# Nanobody mutations against a Rhodococcus DUF1579 protein

The target was a DUF1579 domain-containing protein from an unclassified Rhodococcus.

Target sequence: MNALGPLLPILGTWNTNGRVVGDGVTVVGTDTYRRLPGESWIAHDVDVVMGTDHVVAHELIGGEHSSGGWAMYAFDSAAQPTLMRLTLQDDATLLLEGDGVRSRLDLRAGTGRMRAEWERVDDGAWAPWMTLTFDRIV

Starting nanobody, numbered sequentially along the chain: EVQLVESGGGLVQAGGSLRLSCAASGSTVSGVSVGWYRQAPGKQRVVVASINRDGIITYSNSVKGRFTISRDNAKNTVYLQMNSLKPEDTAVYYCWLLRTAKFYYWGQGTQVTVSS

Predicted complex (target, then binder):
Amino acid sequence: MNALGPLLPILGTWNTNGRVVGDGVTVVGTDTYRRLPGESWIAHDVDVVMGTDHVVAHELIGGEHSSGGWAMYAFDSAAQPTLMRLTLQDDATLLLEGDGVRSRLDLRAGTGRMRAEWERVDDGAWAPWMTLTFDRIV
Amino acid sequence: EVQLVESGGGLVQAGGSLRLSCAASGSTVSGVSVGWYRQAPGKQRVVVASINRDGIITYSNSVKGRFTISRDNAKNTVYLQMNSLKPEDTAVYYCWLLRTAKFYYWGQGTQVTVSS
């Protein structure tokens, strides 16, 4: 079981702003990370508008991924949750990957700010598709 | 595993029509956002049309009045009817599907070429 210590900087509620690469579709809303009882898991709640689409998603981060790092379980309209792997790249960068997508989350993109750069596999190569900025609500 | 398979592209004269189809598996086309991008050589991908999970349809200004997006939930298929085609519509057209903010899928694309 991995310690959650390196992940503690993500805790809180964040104003989310971003864009899908190329078409300018905006992403606006909130991301909330909170510790669950027992302190082995973080709940991540997504509540954003992406273009005209209201997206609500729930994710659990913690435990141990079989390939190393933390597990993230994403719950959406599929019958089974999507499992992703979360790893620490350095003391300020998290890498989330699985199901043909990945994100680099920069924990120190500014005062009270995180930044995520999302990519997906397109014809065998990683291509950027979305950039998000998270500003802490205090 | 989500898979999207586009078909219906080809060569057409200006003023003509084409109907693109996108068969989905691994996800329904209802209850999610779906749409079409296109990418011309040397250009960025741009959204052409979309249907959000609430059924709201959006078109880019360049195709309004000429293109119609629809979905058939029973066949799990998304369509793009393209009328009054112009040479500037020449591009690879990609069907896309968004389940959550991070699970975004494209198909392989289908080439549309509009000759003058």

Every structure and effect reported here came from a computed model of the complex, not from measurement.

## F103Y+Y104G

F103Y+Y104G, in the binder's CDR3, gave a predicted loss relative to the starting design. The mutations added a hydroxyl to one aromatic ring and removed the next ring altogether. Neither design could be placed reliably on the target, so contacts offered no explanation.

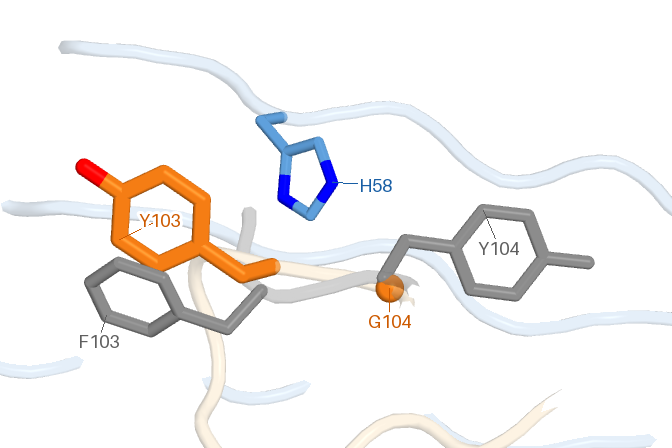
F103Y+Y104G near target H58, with the old binder laid onto the new pose, old side chains in gray, new ones in orange and target residues in blue. These views use one predicted model apiece and draw its polar contacts as dashes; some don't hold up in repeat predictions, and the text doesn't count them.

## N52W+R53K+F103L

With N52W+R53K in CDR2 and F103L in CDR3, computed binding went down. This variant also lacked a dependable pose, leaving the cause unknown. The starting design remained the running best.

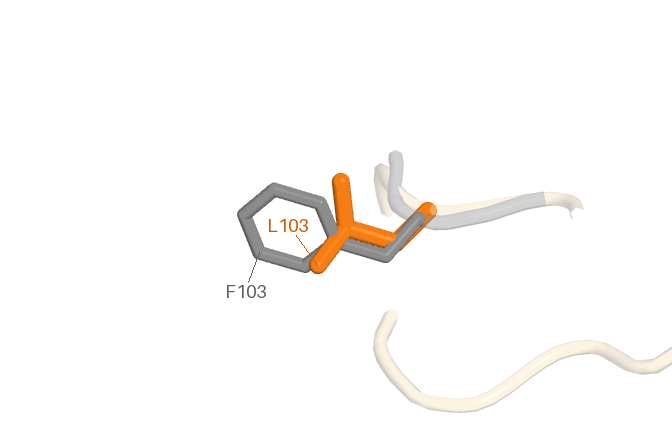
F103L, with the old binder laid onto the new pose and no target residue close enough to be drawn.

## T100S

T100S, in CDR3, made the modelled interaction stronger and became the running best. The complex now had a credible pose, in which binder S100 lay against target D76 and hydrogen-bonded to it. Serine keeps threonine's hydroxyl but lacks its methyl group, so the smaller residue may have let the loop settle against the target.

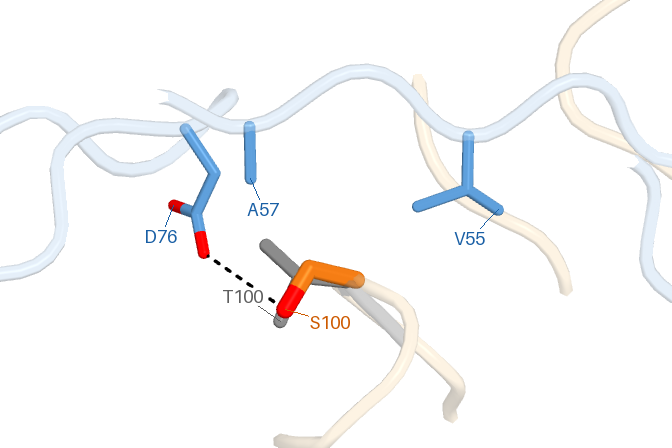
T100S with target V55, A57 and D76.

## A101R+K102V

Predicted affinity increased with the CDR3 pair A101R+K102V, and both mutations were carried forward. Binder A101 had only grazed a hydrophobic patch on the target's strands. R101 packed against target V46, M130 and L132 and formed a salt bridge with target D31. Arginine suits such a site because its aliphatic stem can cover nonpolar surface while its charged tip reaches an acid.

Binder K102 had paired with target E59 and touched L96 and W118, whereas V102 rested on W118 and M130 without a salt bridge. Binder V47 and W106 also lost contacts with target D23 and D122, respectively. The arginine plausibly outweighed these costs, although this variant did not separate the two mutations.

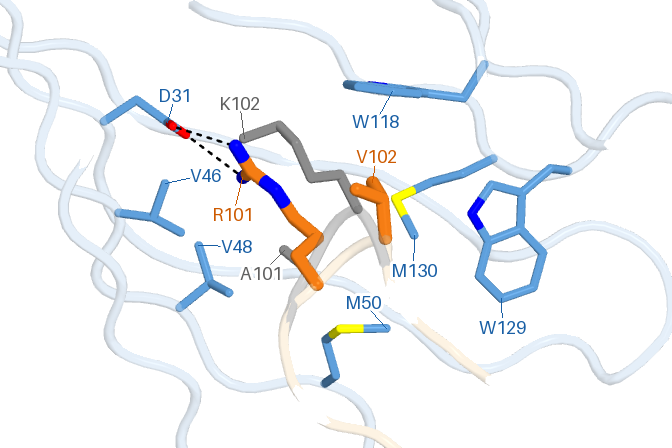
A101R+K102V with target D31, V46, V48, M50, W118, W129 and M130.

## R101Y+V102P

R101Y+V102P was predicted to diminish binding. Binder Y101 packed broadly, against target D31, V46, V48, M130 and L132, but offered D31 a neutral hydrogen bond in place of the salt bridge. Binder P102 kept target W118 and lost M130. Elsewhere, binder L98 and Y104 picked up target V55 and M50, while binder R99 left target A78. The missing charge or proline's constraint on the backbone could each have been responsible.

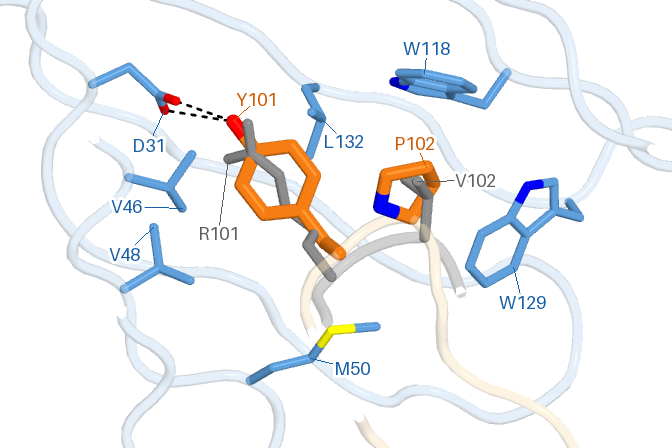
R101Y+V102P with target D31, V46, V48, W118, W129 and L132.

## R101I

R101I alone weakened the modelled interaction. Isoleucine found hydrophobic partners in target M50, V55 and M130, but gave up the arginine's contacts with D31, V46 and L132. Nonpolar packing by a shorter side chain apparently could not replace the reach and charge of arginine.

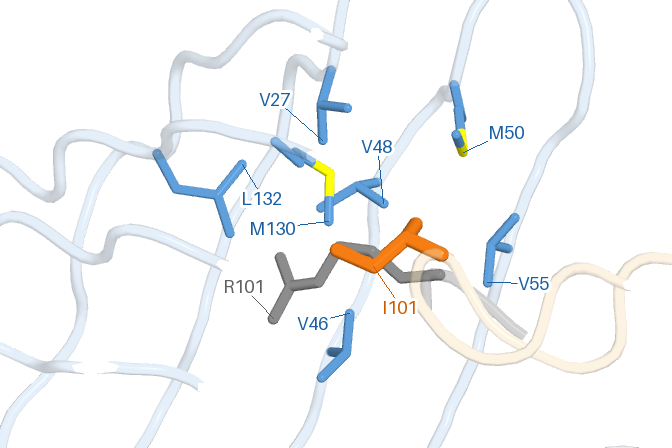
R101I with target V46, V48, M50, V55, M130 and L132.

## R101Q

Computed binding also fell with R101Q. Glutamine, polar but uncharged, lay against target M50 and M130 and made no bond to D31. Tyrosine, isoleucine and glutamine had all forfeited the same salt bridge, which suggested that the charge pair mattered. The running best kept R101.

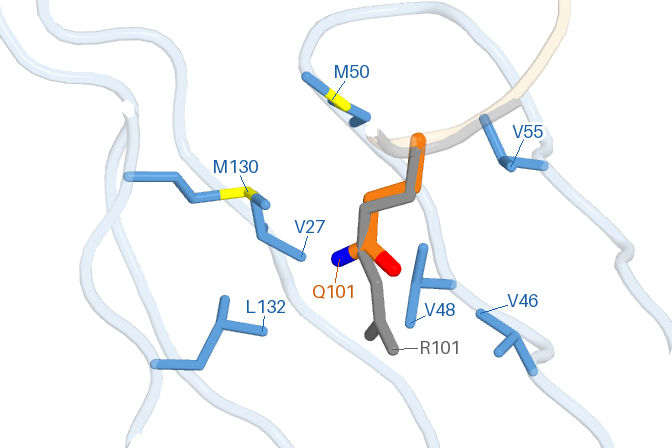
R101Q with target V46, V48, M50, M130 and L132.

## S33A+I56S+Y104L

S33A+I56S+Y104L, one mutation in each CDR, produced a large predicted gain and became the running best. The mutated residues themselves explained little. Binder S33 had hydrogen-bonded to target D53, which A33 only brushed. Position 56 made no lasting target contact as either residue, and binder L104 packed against target W129 as the tyrosine had.

The new contacts arose elsewhere. Binder N52 hydrogen-bonded to target T52, binder R53 met target V55, and binder F103 met target D99. The smaller side chains may have let CDR2 and CDR3 seat better, but no single mutation could be credited.

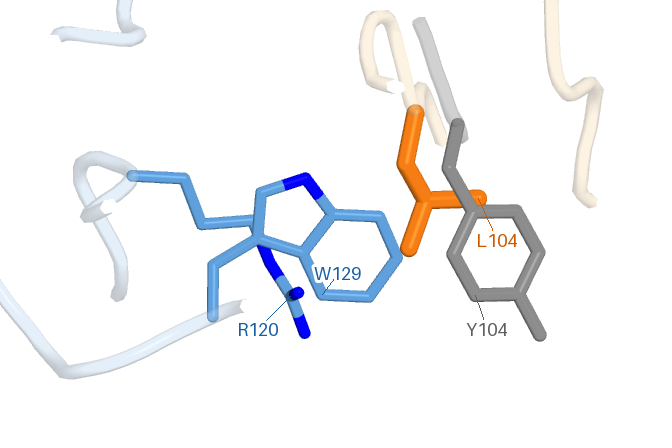
Y104L with target R120 and W129.

## V102K+Y105D

V102K+Y105D, in CDR3, was predicted to boost binding, and the running best took on both mutations. Binder V102 had touched target W118 and made a backbone hydrogen bond to W129. The restored lysine regained its salt bridge with target E59 and packed against M84, W118 and W129. Like R101, it matched an acid set among hydrophobic residues.

Binder Y105 had hydrogen-bonded to target D99, whereas D105 had no persistent partner. Binder R53 gained a hydrogen bond to the backbone of target H54, and a close approach between two positive charges, binder R45 and target R120, disappeared. The lysine was a plausible source of the gain, but it was not tested alone.

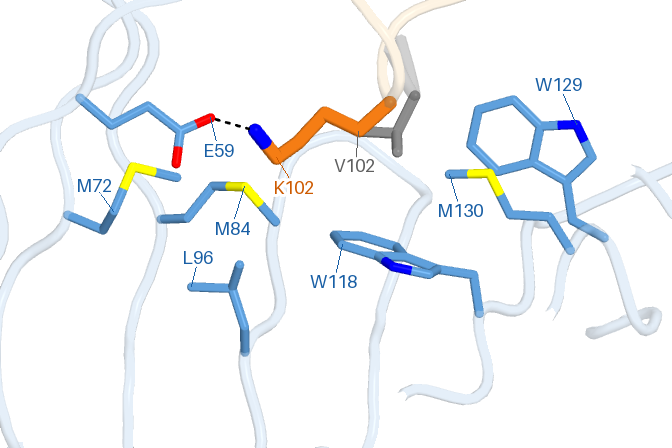
V102K with target E59, M84, L96, W118 and W129.

## G31S+V32P

Predicted affinity decreased sharply with G31S+V32P in CDR1. Binder position 31 had no stable target contact before or after, and P32 lost only the valine's light touch on target S77. However, the pose shifted. Binder S27 lost its hydrogen bond to target S77, binder R53 its packing on target V55, and binder R99 its packing on target D76. Removing a flexible glycine and adding a rigid proline may have reshaped a loop that helped position the others.

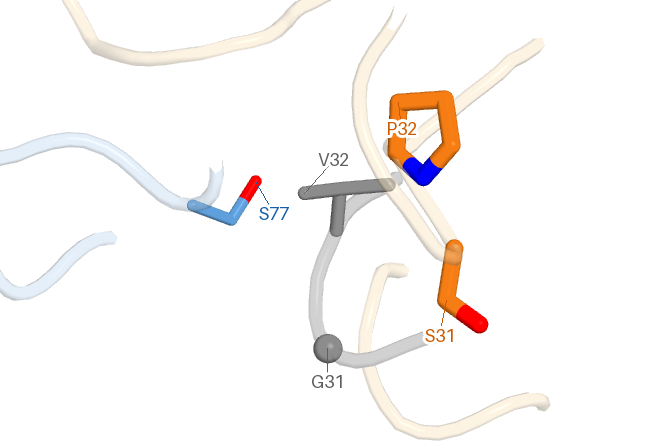
G31S+V32P with target S77.

## F103M

F103M left computed binding essentially unchanged, and the running best retained phenylalanine. The ring had packed against target A74, T82, M84, D99 and V101, while methionine only skimmed target D76, D99, V101 and W129. The contacts did not explain why so much packing could be lost at no evident cost.

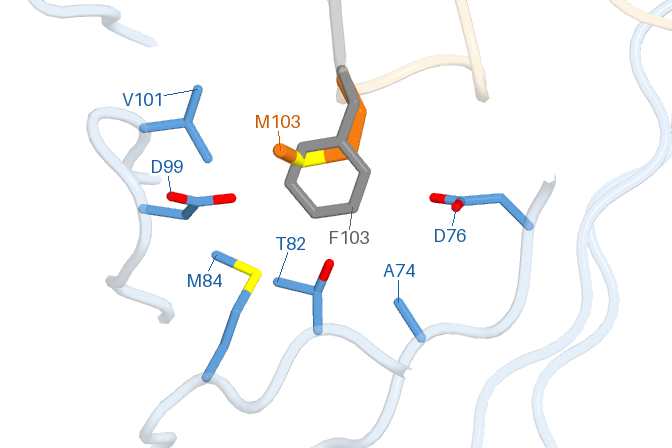
F103M with target A74, D76, T82, M84, D99 and V101.

## R99G+S100I+F103Y

The CDR3 mutations R99G+S100I+F103Y brought a large predicted loss, and the complex no longer had a reliable pose. Binder R99 had formed salt bridges with target D76 and D99 and a hydrogen bond with T82, none of which a glycine could offer from its side chain. Isoleucine added branched bulk where binder S100 had lightly touched target V55, A57 and D76. Tyrosine added a hydroxyl to the closely packed ring at binder position 103. Any of the three could have contributed.

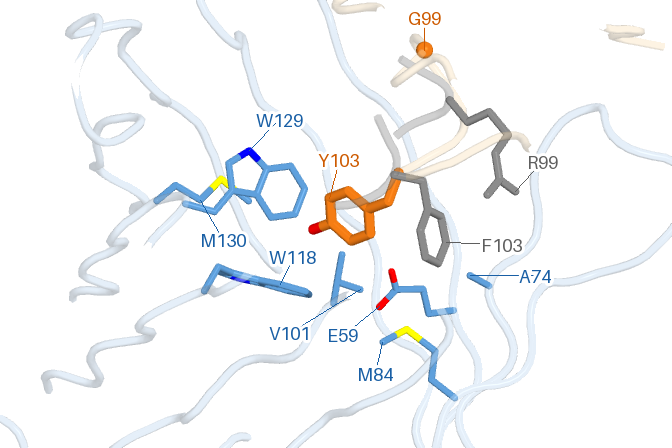
R99G and F103Y with target E59, A74, M84, V101, W118, W129 and M130.

## R53L+L98F+K102L

The modelled interaction became much weaker with R53L+L98F+K102L, which also left the pose undefined. In CDR2, binder R53 had held target D53 through a salt bridge and a backbone hydrogen bond, while also contacting H54 and V55. In CDR3, binder K102 had paired with target E59, and binder L98 had rested on target M50. Losing both positive charges was a likely cause, though the bulkier F98 may also have fitted poorly.

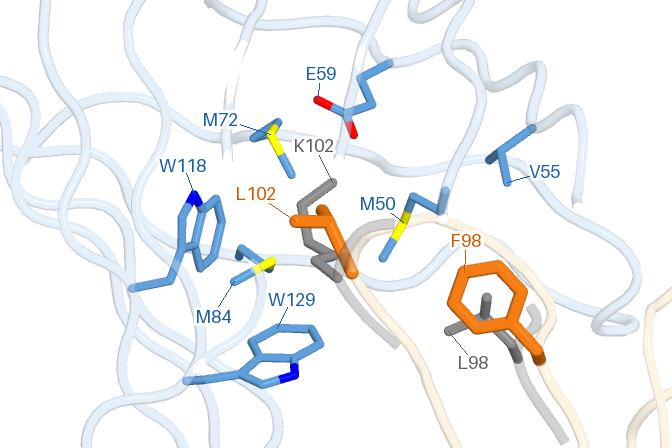
L98F and K102L with target M50, V55, E59, M84, W118 and W129.

## T58S+S100G

T58S in CDR2 and S100G in CDR3 together made no appreciable difference to predicted affinity and were not kept. Old and new residues made the same glancing contacts, binder position 58 with target T52 and position 100 with target V55, A57 and D76. The earlier hydrogen bond from S100 was already absent in the running best, so small size may have mattered more than the hydroxyl.

Other changes may have offset one another. Binder R45 gained a salt bridge with target D122 but approached the like charge of R120. Binder L104 packed against target R120, and binder R53 lost its bond to the backbone of target H54.

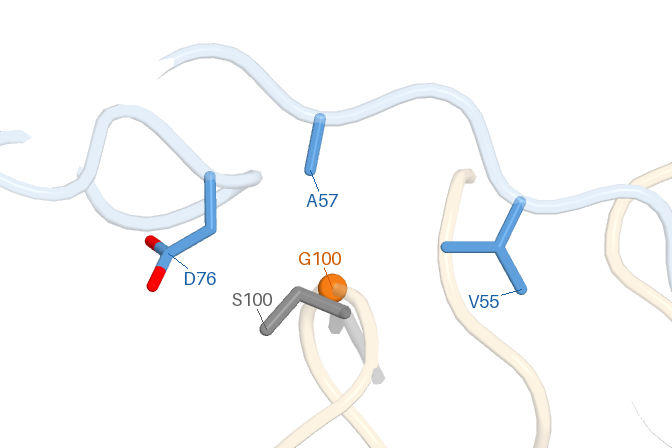
S100G with target V55, A57 and D76.

## T58H+R99M

Computed binding dropped steeply with T58H+R99M. Binder H58, like the threonine, hardly reached target T52. Binder M99 lost the arginine's bonds to target D76, D99 and T82 and merely brushed D76, S77 and A78. The pose moved, separating binder S27 from target S77 and binder F103 from target D99. Methionine is long but uncharged, so the lost salt bridges were the likelier cause, although histidine could not be excluded.

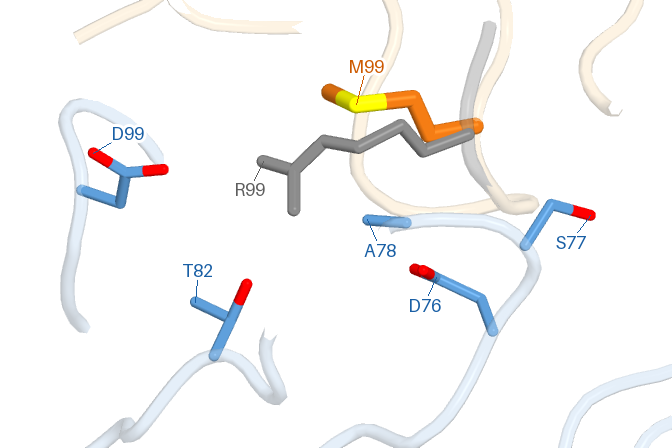
R99M with target D76, S77, A78, T82 and D99.

## The final design

The best design overall emerged from the V102K+Y105D variant. It differed from the start by S33A+I56S+T100S+A101R+Y104L+Y105D, with K102 restored. Its predicted binding was far stronger than that of the starting design, and its interface was modelled with confidence.

Final sequence: EVQLVESGGGLVQAGGSLRLSCAASGSTVSGVAVGWYRQAPGKQRVVVASINRDGSITYSNSVKGRFTISRDNAKNTVYLQMNSLKPEDTAVYYCWLLRSRKFLDWGQGTQVTVSS

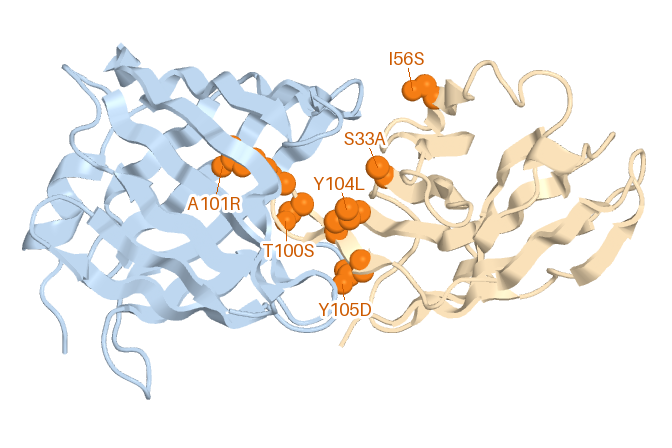
The whole final complex, with the target in pale blue, the binder in pale orange and side chains that differ from the start as orange spheres.

## What the target wants from a binder

The predictions favored long, positively charged side chains that reached the target's acids while packing on the surface around them. Binder R101 paired with target D31 across V46, M50, M130 and L132, and its importance was supported by single mutations. Binder K102 paired with target E59 beside M84, W118 and W129, binder R99 with target D76 and D99, and binder R53 with target D53. The evidence for these three came from combined mutations.

Around those charges, the models favored a small residue at binder position 100, either serine or glycine, and a hydrophobic one at 103, where methionine did about as well as phenylalanine. Binder L98 covered target M50, while binder L104 and W106 met target R120. Binder S27 and N52 supplied hydrogen bonds to target S77 and T52, and binder A33 packed against target D53.

The predictions argued against neutral replacements for the four basic residues, even those that offered more hydrophobic surface. They also disfavored the variant with branched bulk at position 100 and both variants that introduced proline, at 32 and 102, though none of these mutations was tested alone.